# Mutating a minibinder against NADH-quinone oxidoreductase

Target, from NADH-quinone oxidoreductase: MIITREVKEKLKDKIISWQEHSSKRIYIGISPKDLQSVASLLFKGMGFRFITASGQEMPKGFEIIYHFSIDKTGEIISLRVKLEDKDKPEIDSLAPLIIGAEWIEREMWELLGINFKGHPNLKRLLLAEEWPEGEYPLRHEHDHEHEHSHEDGHKHEDKKRD

Starting binder: GLESVKKEALEKLKEAGKDKEKIYEVYMKAAEYVRKNATRKNLKERLKVYRSLRPEVIEQMNRQ

Here is the predicted structure of the unmutated complex.
Amino acid sequence: MIITREVKEKLKDKIISWQEHSSKRIYIGISPKDLQSVASLLFKGMGFRFITASGQEMPKGFEIIYHFSIDKTGEIISLRVKLEDKDKPEIDSLAPLIIGAEWIEREMWELLGINFKGHPNLKRLLLAEEWPEGEYPLRHEHDHEHEHSHEDGHKHEDKKRD
Amino acid sequence: GLESVKKEALEKLKEAGKDKEKIYEVYMKAAEYVRKNATRKNLKERLKVYRSLRPEVIEQMNRQ
């Protein structure tokens, strides 16, 4: 597609990987430091619609995928960003640029512990204030032990608190 | 329970149409449902309901 070719040319030096999952679905790996400039190009410069984003814990850090729609053609451009810090993952916020990112970044922050620098309102959305600070319920903390451990002890203690 | 909360939210989202404030209210009520009723045991299930609404909400908010 002509629009997709233009994206590739404009992002040329910032593209770590380019994967055409189908004729309508393209995944583009970029460095975290380039996120704001690339997102600004797609959203403001080319007028693509922000769909959603998702975060996932990985063995050595986190991955965030940001999805944009080219409504004119029905194509989806997905920016893949890897954060190689398990302890204090952070990245620049897209909320100042894209209003729809505000809520998604709050969700990723409170559930996974990814810090979004420059977020205008980084506070809890889905967890009550009584949840312990620094506790991120969607991290795979029990999976940190790579062997099957005796699960009964941990699970029984957590269940009895509720 | 959770099925009825999701069903009601989707109906309210459809009724909101392009009204940004009503779309926001639907989203915030779904988030409040998770926040006020979540336990460690049920958090992931309640998140599934909330997250199933998120793509629809973002799509409607971006219709201008």
């Amino acid at each position: 597609m002509i629009i997709t070719r233009e994206v590739k040319e404009k992002l040329k030096d910032k593209i770590i990987s380019w994967q055409e999952h189908s004729s309508k679905r393209i995944y583009i790996g970029i460095s975290p430091k380039d996120l704001q400039s690339v997102a600004s190009l797609l959203f403001k410069g080319m007028g693509f619609r922000f769909i959603t984003a998702s975060g996932q814990e990985m063995p050595k850090g986190f991955e965030i995928i940001y999805h944009f729609s080219i409504d004119k053609t029905g194509e989806i451009i997905s920016l893949r960003v890897k954060l190689e810090d398990k302890d204090k993952p952070e990245i620049d916020s897209l909320a100042p640029l894209i209003i729809g990112a505000e809520w998604i970044e709050r969700e990723m922050w409170e559930l996974l512990g990814i810090n979004f620098k420059g977020h205008p309102n980084l506070k809890r959305l889905l967890l009550a204030e009584e949840w312990p600070e620094g506790e991120y319920p969607l991290r795979h903390e029990h999976d940190h032990e790579h062997e099957h451990s005796h699960e009964d002890g941990h699970k029984h203690e957590d269940k009895k608190r509720d | 329970g959770l099925e009825s909360v999701k069903k009601e939210a989707l109906e309210k989202l459809k009724e909101a149409g392009k009204d940004k404030e009503k779309i926001y209210e639907v989203y915030m009520k779904a988030a409040e449902y998770v926040r006020k009723n979540a336990t460690r045991k049920n958090l992931k299930e309640r998140l599934k309901v909330y997250r199933s609404l998120r793509p629809e909400v973002i799509e409607q908010m971006n219709r201008q």

However plausible they look, all structures and binding effects here are computed predictions, not measurements.

## Step 1: R35I

Problem: Is R35I predicted to favour binding or disfavour it, relative to the reference (the best design so far, initially the starting binder)?

Solution: It disfavours it. R35, in the binder's second helix, hydrogen-bonds to the backbone of target L125 and lies against L126, L127 and A128. Isoleucine's side chain cannot make that bond, a possible cause, though the variant has no reliable pose to check.

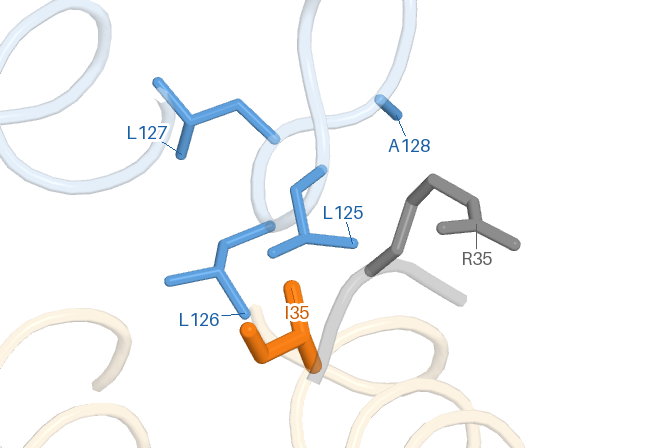
R35I laid onto the earlier pose by target L125–A128, with the old side chain gray, the new one orange and target residues blue. Dashes in these pictures mark polar contacts in a single prediction; some don't hold up in repeat predictions, and the text doesn't count them.

## Step 2: K12L

Problem: Is the K12L variant modelled as a stronger binder than the reference, or a weaker one?

Solution: Neither; it binds about equally. Position 12, in the first helix, makes no lasting target contact with either side chain. A salt bridge appears between binder K44 and target D143 without evident benefit, and K12 stays.

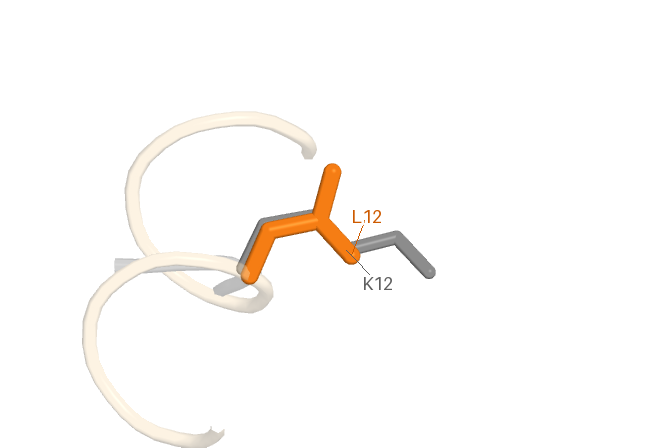
K12L with the old binder laid onto the new pose and no target residue close enough to draw.

## Step 3: R35Y

Problem: Can the R35Y variant out-bind the reference in the prediction?

Solution: No, it falls short, and its placement is uncertain. Tyrosine can donate a hydrogen bond, but its rigid ring may be unable to follow arginine's path along the target's L125–A128 loop.

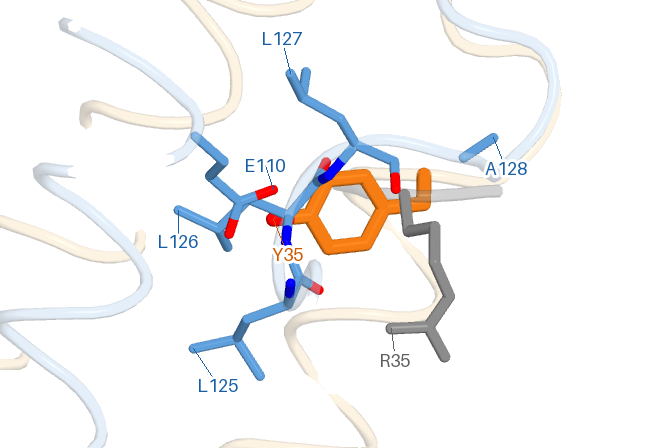
R35Y laid onto the earlier pose, with target E110 and L125–A128.

## Step 4: Y50F

Problem: Does predicted binding survive Y50F intact?

Solution: Yes, and it improves. Either ring at this third-helix position rests on target L126, so the contacts alone do not explain the gain. Removing the hydroxyl may spare the cost of burying a polar group beside leucine. Y50F joins the reference.

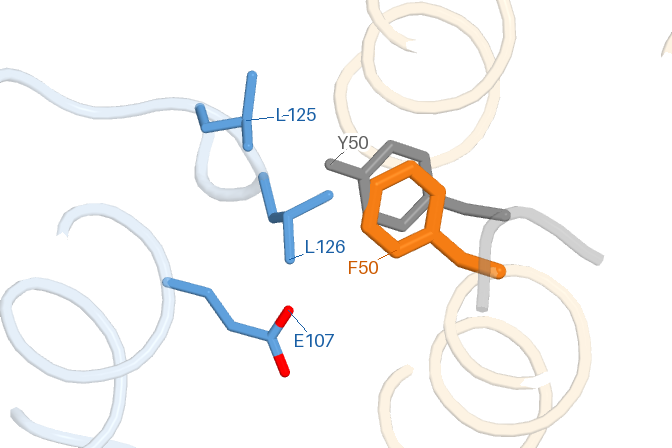
Y50F with target E107, L125 and L126.

## Step 5: T39I

Problem: Is T39I expected to help or harm binding?

Solution: It harms it. T39 sits in a binder loop with no stable target contact, and the variant cannot be placed confidently, so contacts offer no explanation. Threonine might cap the third helix, which isoleucine cannot do.

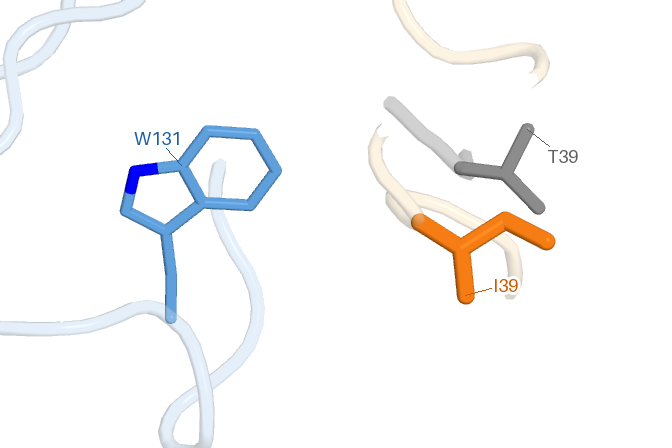
T39I with target W131.

## Step 6: R35Q

Problem: Can you tell whether R35Q improves or worsens modelled binding?

Solution: It worsens it. Glutamine still lies along target L126, L127 and A128, but its backbone hydrogen bond goes to L127 instead of L125. Apparently a nearby bond does not replace what arginine's reach and charge provide.

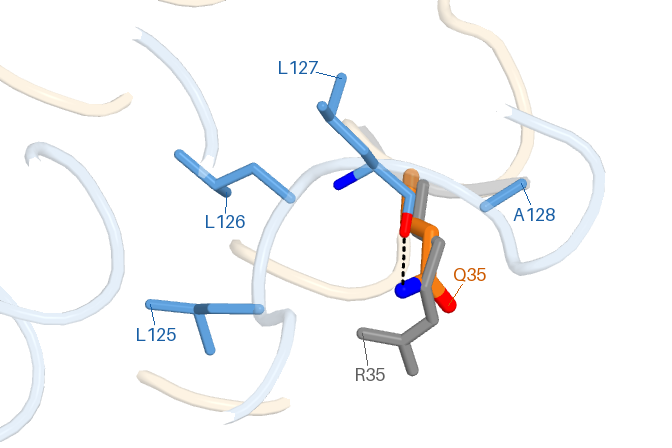
R35Q with target L125–A128.

## Step 7: R35N

Problem: Does R35N favour or disfavour predicted binding?

Solution: It strongly disfavours it, and no dependable pose emerges. Asparagine is shorter even than glutamine and probably can neither cover the target loop nor reach the L125 backbone. The binder keeps R35.

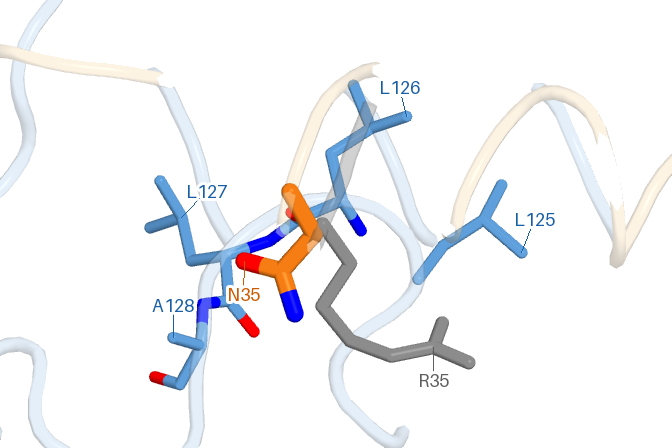
R35N with target L125–A128.

## Step 8: R40E

Problem: Should we expect the R40E variant to be a stronger or a weaker binder than the reference?

Solution: A weaker one. R40, early in the third helix, leans on target W131 and forms a salt bridge with E135. The variant's pose is doubtful, but glutamate would plausibly turn that attraction into repulsion.

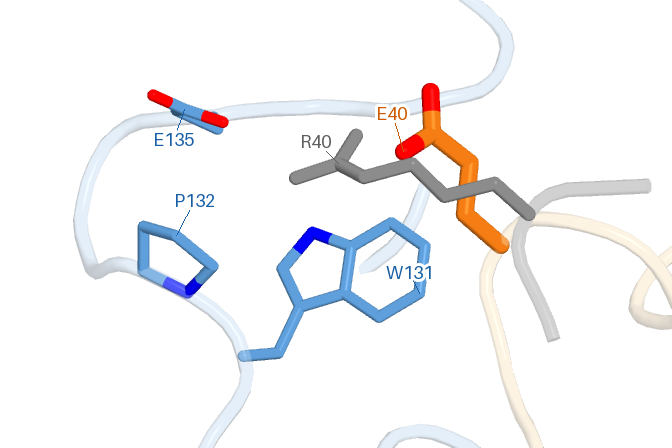
R40E with target W131, P132 and E135.

## Step 9: P55I

Problem: Is the P55I variant predicted to out-bind the reference?

Solution: Yes, it is. P55 only grazes target I51, and isoleucine brushes both I51 and T52. Elsewhere, binder Y27 gains contact with target L125, while binder L47 loses target L126. These shifts are modest, so the benefit may come from removing a proline that strains the third helix. P55I is carried forward.

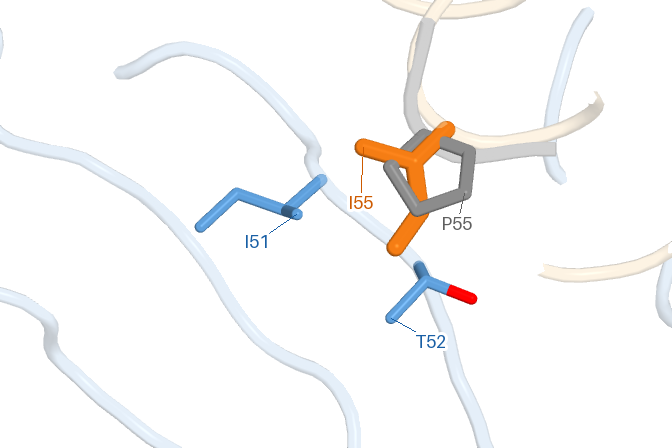
P55I with target I51 and T52.

## Step 10: E59D

Problem: Does modelled binding come through E59D intact?

Solution: Yes, essentially unchanged. E59, in the third helix, rests against target R49, and the shorter aspartate forms a salt bridge with it. Either acid seems to suit this positive neighbour, and the reference keeps E59.

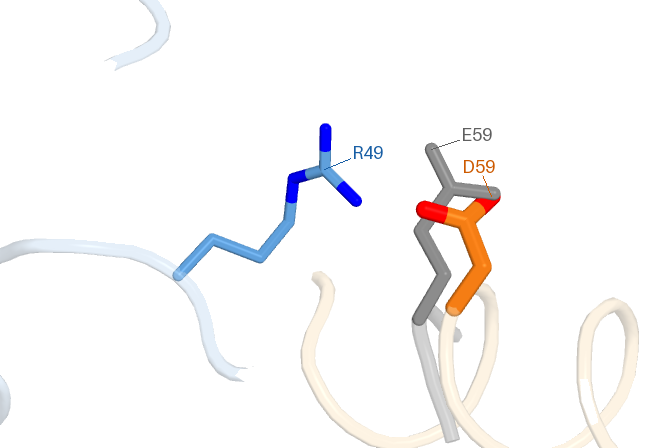
E59D with target R49.

## Step 11: E59I

Problem: Put plainly, does E59I help or harm predicted binding?

Solution: It harms it. Isoleucine makes only glancing contact with target R49, and binder I58 loses its contact with target W103. Together with the aspartate result, this suggests that negative charge is useful here.

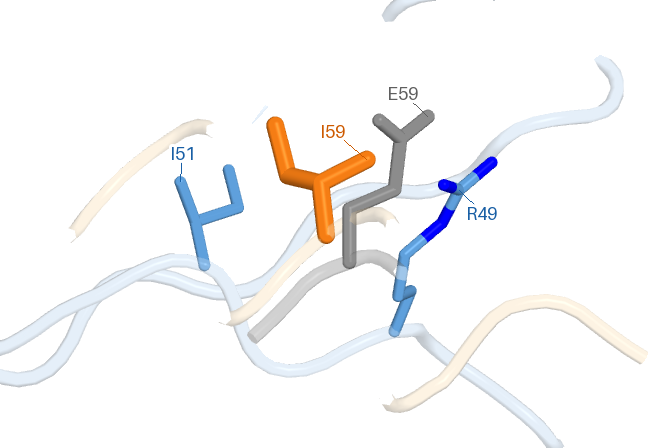
E59I with target R49 and I51.

## Step 12: Y27V

Problem: Is Y27V computed to improve or worsen binding?

Solution: It worsens it. Y27, in the second helix, touches target W103 and L125, whereas valine reaches only W103. Binder M28, L47 and F50 pick up target W103, L126 and L125 respectively, but binder I58 loses W103. Valine may be too short to fill the space, and its branching close to the backbone suits helices poorly.

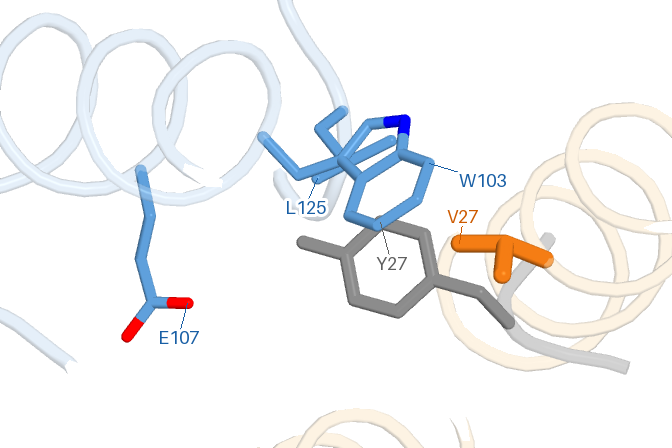
Y27V with target W103, E107 and L125.

## Step 13: R40N

Problem: In the model, does R40N favour binding or disfavour it?

Solution: It disfavours it. Asparagine keeps the contact with target W131 but loses the E135 salt bridge, and binder R35 loses its hydrogen bond to target L125. As with R40E, the missing positive charge is a likely cause.

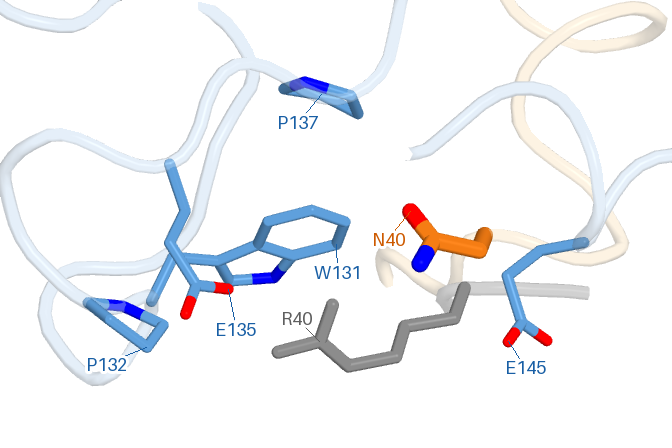
R40N with target W131, P132, E135, P137 and E145.

## Step 14: L47M

Problem: Which better describes the L47M variant's predicted binding: stronger than the reference, or weaker?

Solution: Far weaker. L47, in the third helix, sits against target L111 and L138. Methionine keeps L111 but trades L138 for E107 and L126. Leucine's compact, branched shape probably fits this hydrophobic patch better than a flexible chain does, even one that touches more residues.

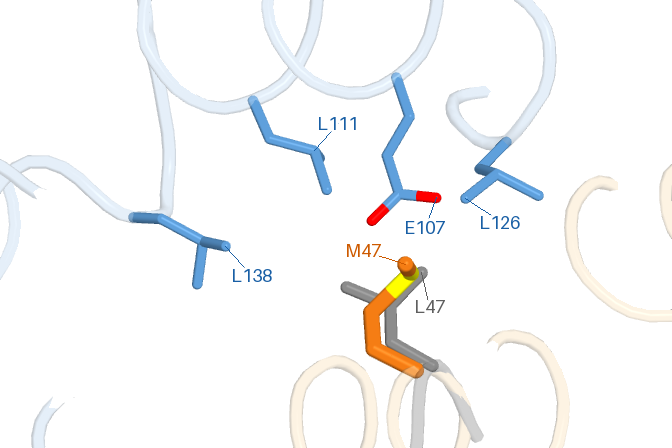
L47M with target E107, L111, L126 and L138.

## Step 15: N62Q

Problem: Can the N62Q variant beat the reference in computed binding?

Solution: Yes, it can. In the reference, N62 at the end of the third helix only skims target F43, F50 and I99. Glutamine hydrogen-bonds to the backbone of target F50, as N62 does in the starting design. Its extra methylene probably makes that strand easier to reach. N62Q is kept.

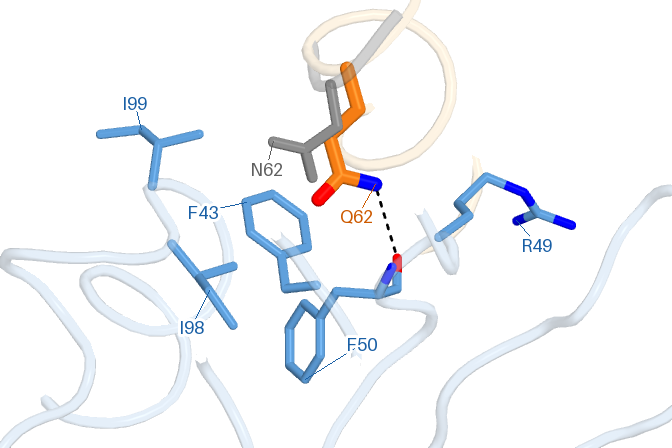
N62Q with target F43, R49, F50, I98 and I99.

## Step 16: Y27L

Problem: Is binding predicted to survive Y27L intact?

Solution: Yes, and it improves. Like valine, leucine keeps target W103 and gives up L125, so the contacts do not explain their opposite outcomes. Leucine is longer than valine and suits a helix better than either valine or tyrosine, which may let it fit snugly against W103. Y27L joins the reference.

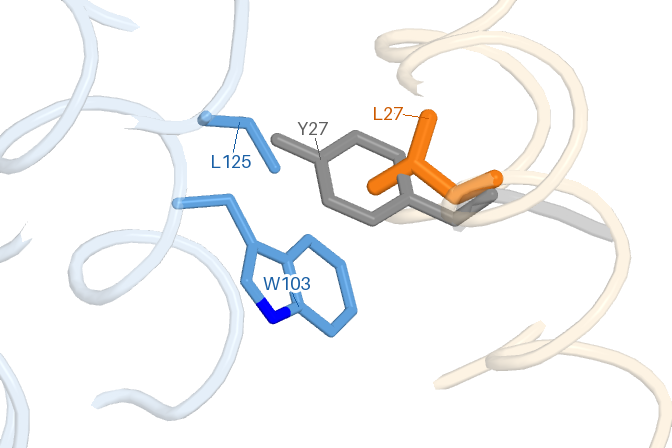
Y27L with target W103 and L125.

## What the target wants

The best design, Y27L+Y50F+P55I+N62Q, has a confidently modelled interface and is predicted to bind far better than the start.

Final binder: GLESVKKEALEKLKEAGKDKEKIYEVLMKAAEYVRKNATRKNLKERLKVFRSLRIEVIEQMQRQ

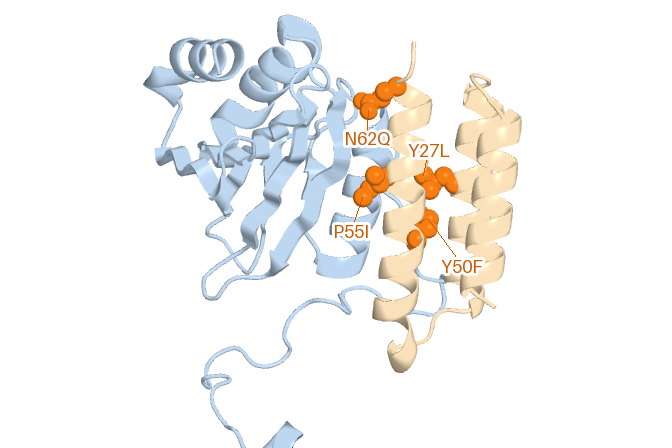
The final complex, with the target pale blue, the binder pale orange and the mutated side chains as orange spheres.

The predictions favour a hydrophobic face built from the binder's second and third helices. Binder Y24, L27, V57, I58 and M61 surround target W103, while binder M28, A31, V34 and F50 cover target L125 and L126. Binder L43 and L47 meet target L111, L127, P137 and L138. Among the positions tested, leucine is preferred at 27 and 47, phenylalanine at 50 and isoleucine at 55.

Around that face, the predictions favour polar side chains with the right reach and charge. Binder R35 and Q62 bond to the backbones of target L125 and F50, binder R40 pairs with target E135, and an acid at binder position 59 faces target R49. Binder R51 and R54, both untested, pair with target E107.

The predictions argue against replacing R35 or R40, and against valine at 27, isoleucine at 39 or 59, methionine at 47 and proline at 55. Extra contacts alone do not ensure stronger predicted binding.